# An antibody Fv against a phosphotransferase IIB component

The target is the oligo-beta-mannoside-specific phosphotransferase enzyme IIB component from Bacillota.

Target sequence: MNILLACASGMSTSLVVKKMQEAAKQRGIDCKIWAVSQDVVEEEMKKADVLLIGPQMRFLKGKLEAKASEFGVKIDVIKPLDYGRCDGNAILNTAMSMLGK

Starting Fv, numbered sequentially along each chain: VH: EVQLVQSGAEVKKPGESLKISCKGSGYTFIFYVDGWVRQMPGKGLEWMGLINPDISYIEYSPSFQGQVTISADKSITTAYLQWSSLKASDTAMYYCARIELYSDHDTLSWGQGTLVTVSS VL: DIVMTQTPLSSPVTLGQPASISCRSSQSLVDSNGIIRLSWLQQRPGQPPRLLIYEGSNRDSGVPDRFSGSGAGTDFTLKISRVEAEDVGVYYCMQDYKLPYTFGGGTKVEIK

Computed backbone of the complex, before any changes:
């Protein structure tokens, strides 16, 4: 499964992806997890099954939902607490739940 | 609670430039966007556009694209609205609006307004 | 753009009587999580707008319980159960579902 994150660029986003990748590896889950900035997310989401956006991008959710629906991509906002704690396992669980897994 | 304080009223002539400001005080939560709203005399509210400096994002409503510039200085929690050449039709009240982006409960705060009068 | 249509344009009300304001959107304001992206604003004479209701039905802090919001999909109502003198002003619905955000045309509530 392909999980895309779109957040503000910076170390927090990279750490979230790394923590999610570590959690997936420890649990034996086969997935691709990567992140992009908001300016390329509409194009990049075509490669994803799930798009998770950072709390700072919540105001764009309506716009991104229209594109996600067009491409059959599930979209949600990362919970602020999970994002702030860089809780990779919790965020991975959210992505899996969105796919019914 | 965040208070939004806008710069004072302006009396200008057509063709002049203007930059008005909206500063947050009592400091806000980290994630927010600032929007600008126009209210022409005796008329309703019109969304002009918004800025999120954390992600370098600016979006204008179509009728304001190319007519104004929205900018921000996050270090002093201030948003700006700017005209390069004012028209008499720019005479209006301008409000800033801040949407705080946290948890599942967004809040919306309004500045006191900046009256801009453009007349010959 | 999502068009927001408000009725009535003016609502003269006898003090202590109810008022009801309608707002219709050109498309659904319910997001993928079931959240209604509709707010109600109050603008008293000479004042900036003030948030009254968020997410369709939730009162903002300090808003009296005589204000209530309801509706779903594209049809929304703001109700004032007992109009007081301080409720005079113009009321706006606003959608924050899709940019550009848009407002209804406003409803003037006044005491007759």
């Amino acid at each position: 499964m392909n999980i895309l994150l779109a957040c503000a660029s910076g170390m927090s986003t990279s750490l979230v992806v790394k923590k999610m990748q570590e959690a997936a590896k420890q649990r034996g889950i086969d997935c691709k997890i990567w992140a992009v900035s908001q300016d390329v997310v509409e194009e990049e989401m075509k490669k994803a099954d799930v798009l998770l956006i950072g709390p700072q991008m919540r105001f764009l959710k309506g716009k991104l939902e229209a594109k996600a629906s067009e491409f059959g991509v599930k979209i949600d906002v990362i919970k602020p607490l999970d994002y702030g704690r860089c809780d990779g396992n919790a965020i991975l669980n959210t992505a899996m739940s969105m796919l019914g897994k | 609670e965040v208070q939004l304080v806008q710069s004072g009223a302006e009396v200008k002539k057509p063709g002049e430039s203007l930059k008005i400001s909206c500063k947050g005080s009592g400091y806000t939560f980290i994630f927010y966007v600032d929007g600008w709203v126009r209210q022409m005399p005796g008329k309703g509210l019109e969304w002009m556009g918004l800025i999120n400096p954390d992600i370098s994002y600016i979006e204008y409503s179509p009728s304001f694209q190319g007519q104004v510039t929205i900018s921000a200085d996050k270090s002093i929690t201030t948003a700006y609205l700017q005209w390069s050449s004012l028209k008499a039709s720019d005479t209006a009240m301008y409000y800033c609006a801040r949407i705080e982006l946290y948890s599942d409960h967004d809040t919306l705060s309004w500045g006191q307004g900046t009256l801009v009068t453009v007349s010959s | 753009d999502i068009v927001m249509t408000q009725t009535p344009l003016s609502s003269p009300v006898t003090l202590g009587q109810p008022a009801s304001i309608s707002c219709r959107s050109s498309q659904s304001l319910v997001d993928s999580n079931g959240i209604i992206r509709l707010s109600w604003l109050q603008q008293r004479p000479g004042q900036p707008p003030r948030l009254l209701i968020y997410e369709g039905s939730n009162r903002d802090s300090g808003v009296p319980d005589r204000f209530s919001g309801s509706g779903a999909g594209t049809d929304f109502t703001l109700k004032i159960s007992r109009v007081e003198a301080e409720d005079v002003g113009v009321y706006y619905c606003m959608q924050d579902y899709k940019l550009p955000y848009t407002f209804g045309g406003g409803t003037k509530v006044e005491i007759k």

All structures and outcomes here are computed predictions, and none has been confirmed by experiment.

## The CDR loops around target P55 to G62

The first variant, VH Y57→I/VL N33→W, is predicted to perform far worse against the target than the starting design, which remains the incumbent. VH Y57 lies against target Q38, F59 and L60, and VL N33 hydrogen-bonds to target K61. The variant cannot be placed reliably, so its contacts are unknown. Losing either the aromatic ring or the polar amide could be responsible.

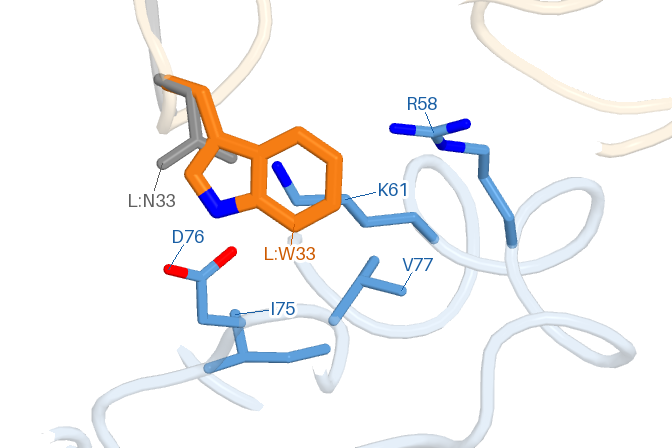
VL N33→W, overlaid on the earlier pose near target R58, K61 and D76, with the old side chain gray, the new one orange and the target blue. These views use one predicted model apiece and draw its polar contacts as dashes; the text counts only contacts that most of the models share.

The model says VH F31→Y/VH S103→D strengthens the interface, and this variant becomes the incumbent. VH Y31 keeps the ring's contacts with target P55 and Q56 and adds P80. Where VH S103 only grazes target R58 and P80, the aspartate rests against K79 and P80 and makes a backbone hydrogen bond to R58. Fuller coverage around target P80 may explain the gain, with either substitution contributing.

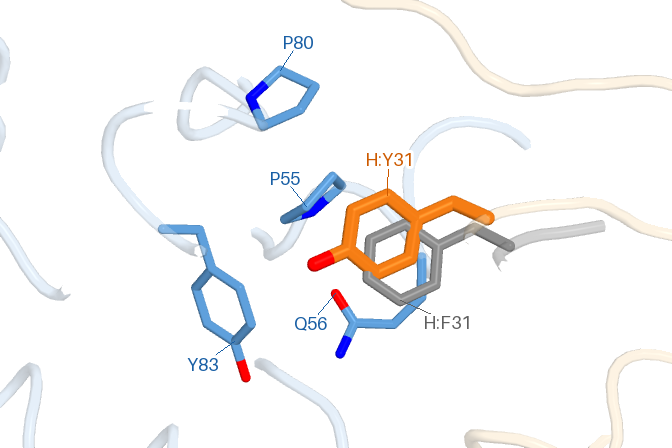
VH F31→Y beside target P55, Q56, P80 and Y83.

VL D31→H/VL K98→S is expected to be detrimental to binding relative to the incumbent. VL H31 touches target K61 and G62 but gives up the aspartate's salt bridge to K61, while VL 98 meets target G62 with either side chain. The lost charge pair is a plausible cause, although the backbone hydrogen bond between VH D103 and target R58 also disappears.

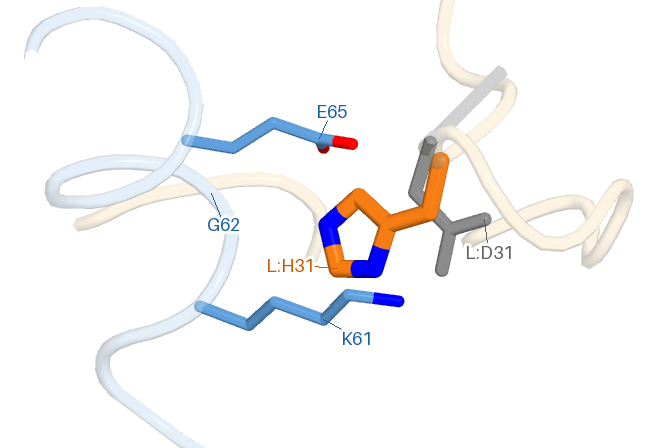
VL D31→H beside target K61, G62 and E65.

## CDR-H2 and the CDR1 loops

VH I55→F/VL N33→D performs far worse than the incumbent in the prediction. VH I55 fits among target A8, Q38, M57 and F59, whereas the phenylalanine meets A8, S9 and Q56. Nearby, VH N52 loses its hold on target Q56 and F59, suggesting that the larger ring unsettles the loop. VL D33 might seem a natural partner for target K61, yet it loses the asparagine's hydrogen bond and finds no lasting contact.

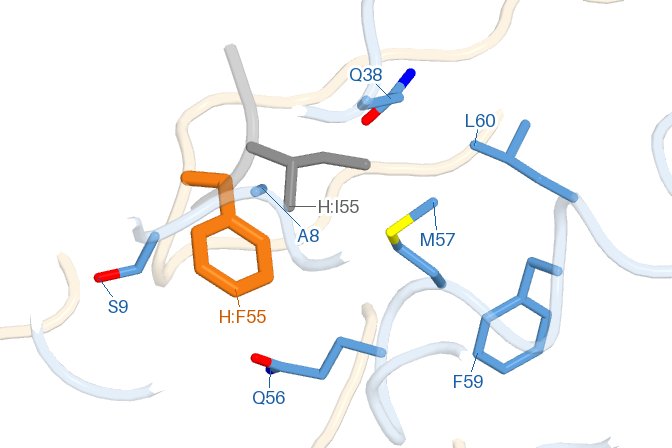
VH I55→F among target A8, S9, Q38, Q56, M57 and F59.

According to the model, VH Y31→N/VH N52→V/VH Y57→W greatly weakens the interface. These substitutions remove the ring over target P55, Q56 and P80, remove the amide bonded to the Q56 backbone, and enlarge the ring beside Q38, F59 and L60. No dependable arrangement emerges for the variant, so the damage cannot be apportioned.

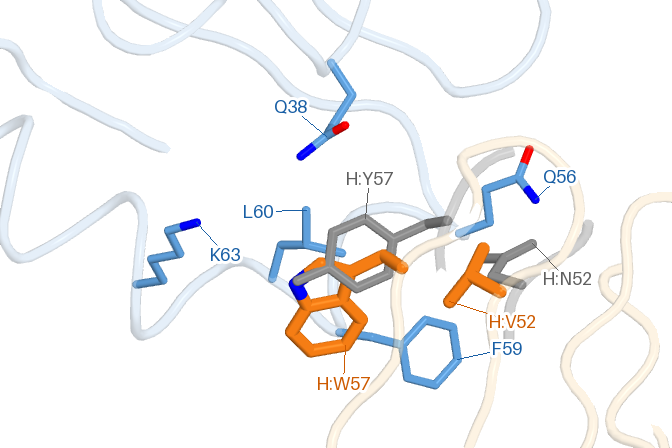
VH Y57→W and VH N52→V near target Q38, Q56, F59 and L60.

Relative to the incumbent, VH Y57→S/VL D31→H is predicted to be highly detrimental to binding. VH S57 only brushes target Q38 and no longer reaches F59 or L60, and neighbouring VH I55 loses target Q38, M57 and F59. VL H31 again lacks the salt bridge to target K61. The fall is steeper than with the earlier histidine variant, which suggests that the VH Y57 ring supports the packing of this loop.

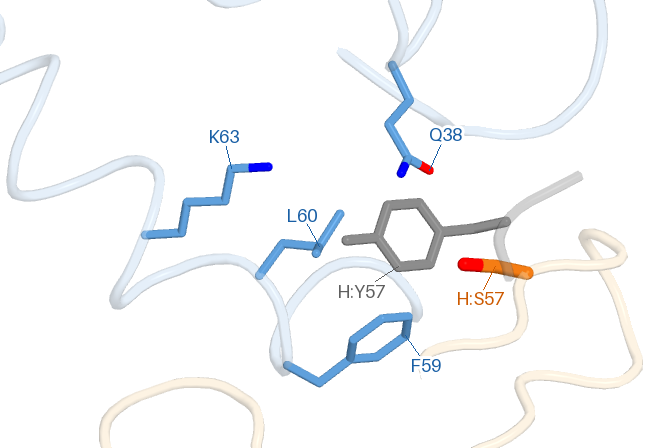
VH Y57→S facing target Q38, F59, L60 and K63.

VH N52→F/VL N33→R is computed to fare far worse than the incumbent. Both asparagines make hydrogen bonds, VH N52 to the backbone of target Q56 and VL N33 to target K61. A phenyl ring cannot replace the first bond, and arginine would bring positive charge toward a lysine. That is only chemical inference, since the variant's placement is too uncertain to read.

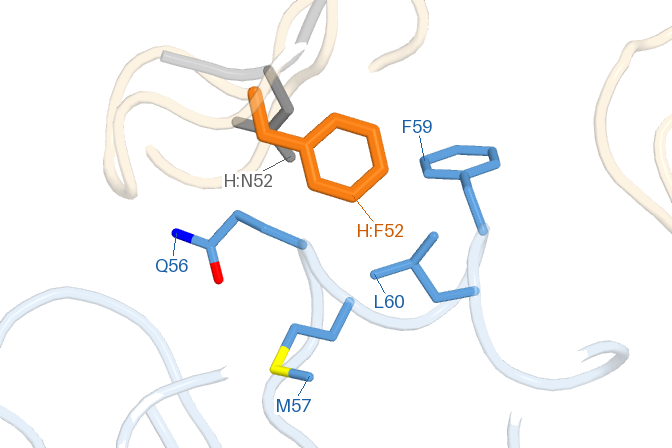
VH N52→F near target Q56, M57, F59 and L60.

## The CDR3 loops at target R58 and G62

The model finds that VH L101→Y/VH Y102→L/VL K98→L strengthens the interface, making this the new incumbent. VH 101 narrows its contacts from target Q56, R58 and F59 to R58. VH 102 loses its backbone hydrogen bond to target R58 and just skims P80, while VH D103 gains a hydrogen bond to the backbone of target L81.

VL L98 reaches target K63 as well as G62, plausibly because leucine brings no positive charge to that lysine. Some packing by VH F29 and VH I55 is lost, and no single substitution can be credited with the net gain.

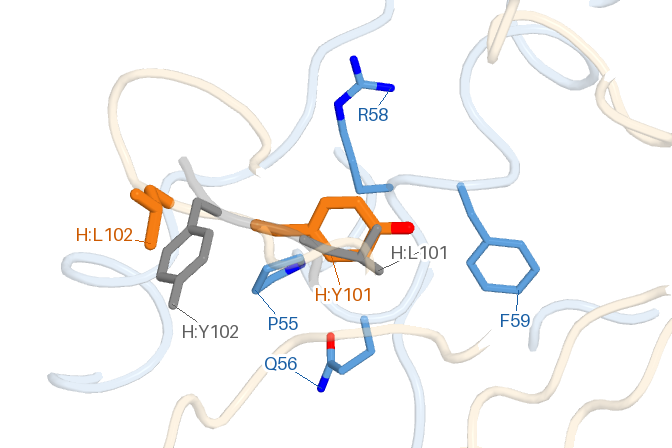
VH L101→Y and VH Y102→L beside target P55, Q56, R58 and F59.

VH Y101→V/VH D106→Y/VL L98→Y is expected to harm binding relative to the incumbent. VH V101 still touches target R58, but VH Y106 forfeits the aspartate's salt bridge to that arginine and makes no consistent contact of its own. VL Y98 keeps target G62 and loses K63. The missing salt bridge is the simplest explanation, though it is not tested alone.

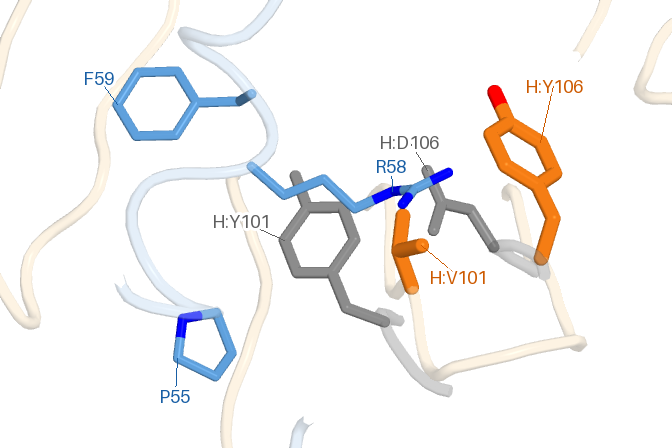
VH Y101→V and VH D106→Y near target P55, R58 and F59.

## CDR-H1 and its neighbours

VH T28→I/VH P53→T is predicted to perform better than the incumbent and replaces it. Neither position holds a steady contact with the target, before or after. The gains appear next door, where VH D54 now meets target Q56 and VH I55 recovers target Q38 and M57. Replacing the proline may let CDR-H2 settle more closely, but VH I28 could also contribute.

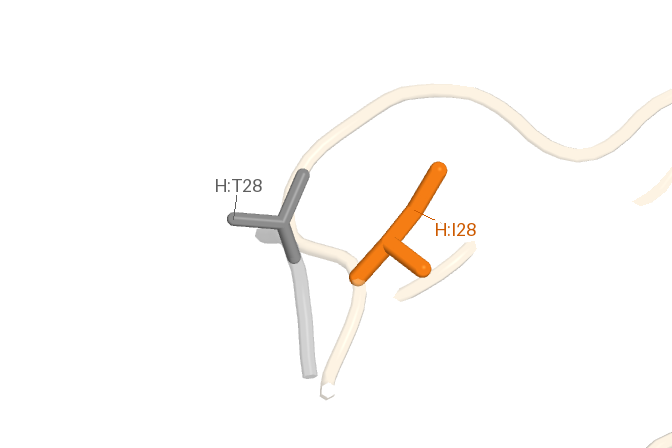
VH T28→I, with no target residue close enough to draw.

The model says VH V33→M/VH Y101→D sharply weakens the interface. VH 33 contacts target F59 as either valine or methionine. VH Y101, which in this incumbent lies against both target R58 and F59, becomes an aspartate that forms a salt bridge with R58 but leaves F59. The charge pair may not repay the lost aromatic packing, or the longer methionine may crowd the site.

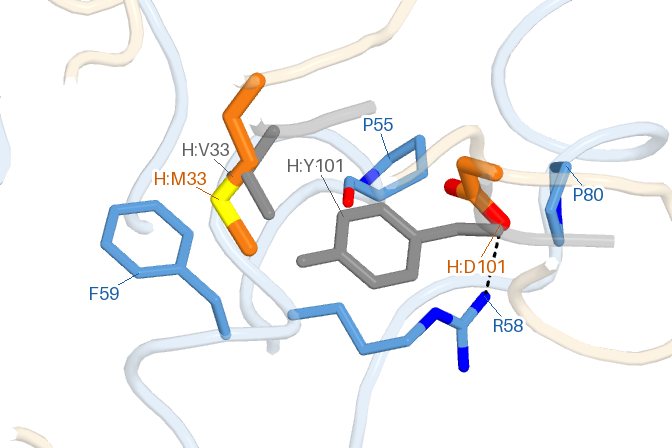
VH Y101→D and VH V33→M near target P55, R58, F59 and P80.

VH V33→H/VL L99→V is predicted to be very detrimental to binding compared with the incumbent. VH H33 still meets target F59, VL 99 remains at the fringe of that ring, and VH Y101 even adds target P55 and Q56. The contacts do not explain the loss. Together with the methionine variant, it hints that VH 33 suits a small nonpolar side chain.

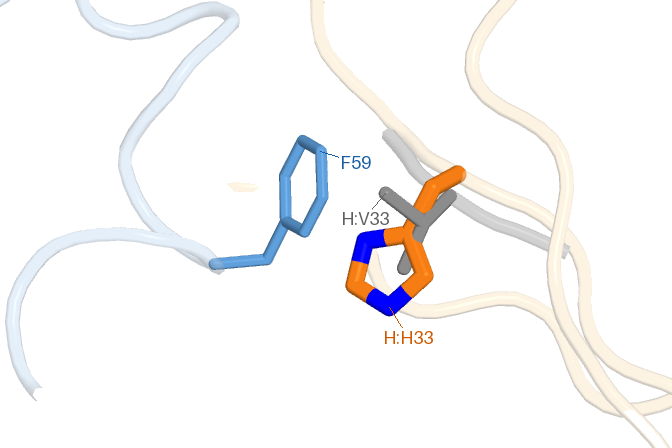
VH V33→H beside target F59.

## VH around target Q56, VL around target R58 and E65

In the prediction, VH N52→Q/VL G56→A/VL Y97→L performs worse than the incumbent. VH Q52 stays against target Q56 and F59 but lacks the hydrogen bond to the Q56 backbone. VL Y97 lies over target G62 and E65 and hydrogen-bonds to E65, whereas leucine merely grazes G62. VL 56 makes no stable contact in either form. Either lost hydrogen bond could matter, as could the reduced cover on the target helix.

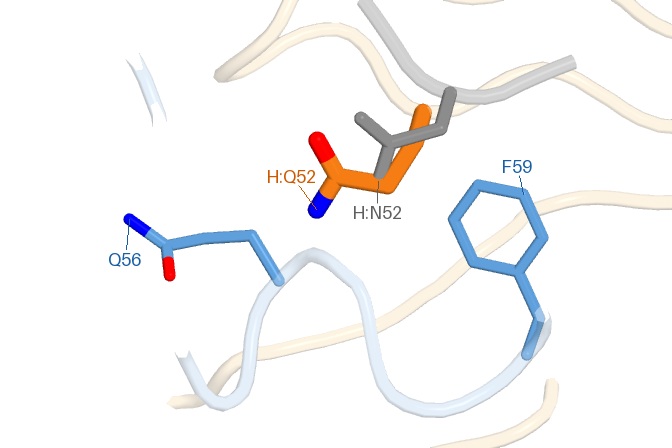
VH N52→Q beside target Q56 and F59.

As modelled, VH N52→I/VL R37→E greatly weakens the interface. The VL substitution looks attractive, turning a like-charge approach to target R58 into a salt bridge. However, VH I52 trades target Q56 and F59 for L60, VH L50 loses target F59, and VH I55 loses target Q38 and F59. This rearrangement seems to outweigh the salt bridge and some new CDR-H3 contacts, and either substitution could drive it.

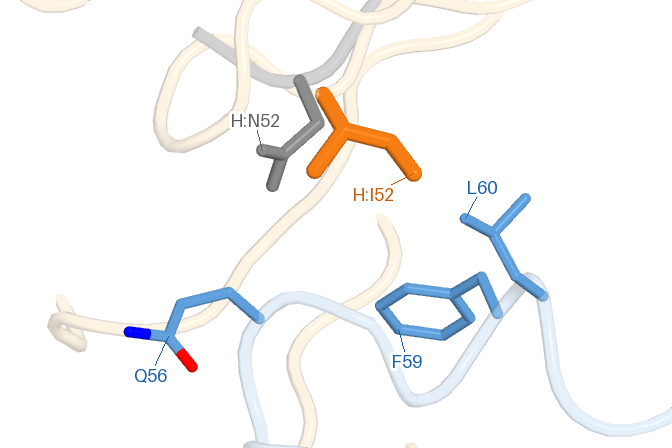
VH N52→I near target Q56, F59 and L60.

VH N52→I/VH I55→Y is expected to be roughly neutral for binding, and the incumbent stays. Here VH I52 keeps target F59, without the hydrogen bond to Q56. VH Y55 has no persistent contact and VH Y57 loses target L60, while VH Y31 gains target G84 and VH Y101 gains target Q56. Those gains may compensate. Evidently the model can do without VH N52 and VH I55, so VH I52 alone is an unconvincing explanation for the preceding loss.

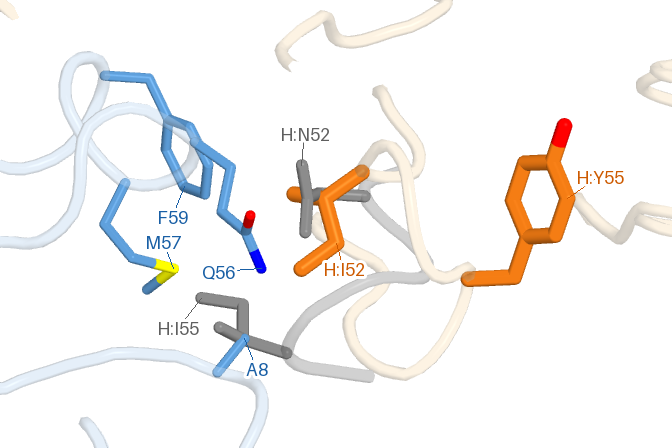
VH I55→Y and VH N52→I near target A8, Q56, M57 and F59, with the old binder overlaid on the new pose.

VH Y101→L/VL Y97→L is predicted to perform far worse than the incumbent. VH L101 touches target Q56 and F59 but lets go of R58, and VL L97 again loses the packing and hydrogen bond at target E65. Both variants carrying VL L97 lose ground, which points toward tyrosine there. The larger fall here suggests that VH Y101 matters too.

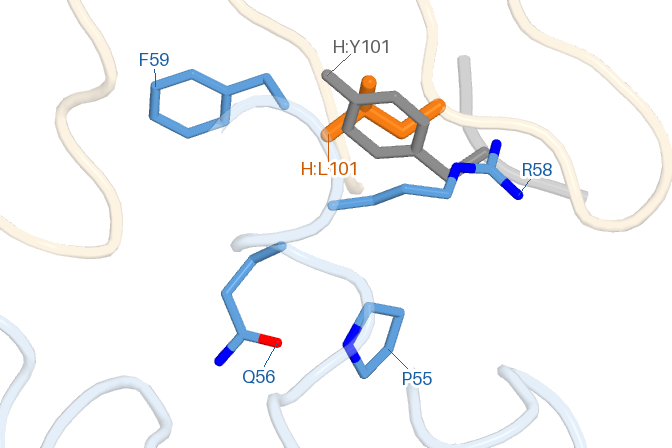
VH Y101→L beside target P55, Q56, R58 and F59.

## The whole interface

The best design carries VH T28→I/F31→Y/P53→T/L101→Y/Y102→L/S103→D and VL K98→L. Its interface is confidently modelled and is predicted to be far better than that of the starting design.

Final sequence: VH: EVQLVQSGAEVKKPGESLKISCKGSGYIFIYYVDGWVRQMPGKGLEWMGLINTDISYIEYSPSFQGQVTISADKSITTAYLQWSSLKASDTAMYYCARIEYLDDHDTLSWGQGTLVTVSS VL: DIVMTQTPLSSPVTLGQPASISCRSSQSLVDSNGIIRLSWLQQRPGQPPRLLIYEGSNRDSGVPDRFSGSGAGTDFTLKISRVEAEDVGVYYCMQDYLLPYTFGGGTKVEIK

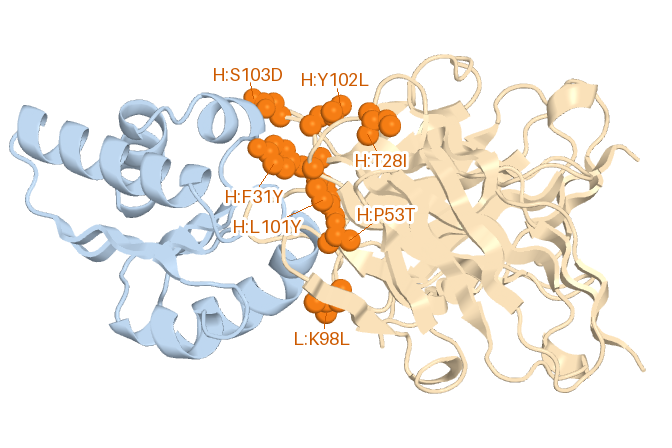
The final complex, with the target pale blue, the binder pale orange and the side chains that differ from the start as orange spheres.

The predictions favor a closely fitted, largely nonpolar surround for target F59: a small valine at VH 33, leucine at VH 50, and tyrosines at VH 57 and VH 101. VH N52 and VH I55 complete it, although an isoleucine and tyrosine pair does about as well. Alongside, VH Y31 covers target P55, Q56, P80 and Y83, and VH D103 hydrogen-bonds to the backbone of target L81.

Around that core, they favor complementary partners for the target's charged residues. VH D106 supplies an acid for target R58, VL D31 and VL N33 offer an acid and an amide to target K61, and VL S32 and VL Y97 hydrogen-bond to target E65. A nonpolar VL L98 sits by target G62.

They disfavor variants that enlarge VH V33, replace VH Y57, VL N33 or VL Y97, or remove the acids at VH 106 and VL 31. Because substitutions always come in combination, each preference is an inference. A new salt bridge is also no guarantee: both variants that add one to target R58 also lose existing contacts with F59, and both are predicted to bind far worse.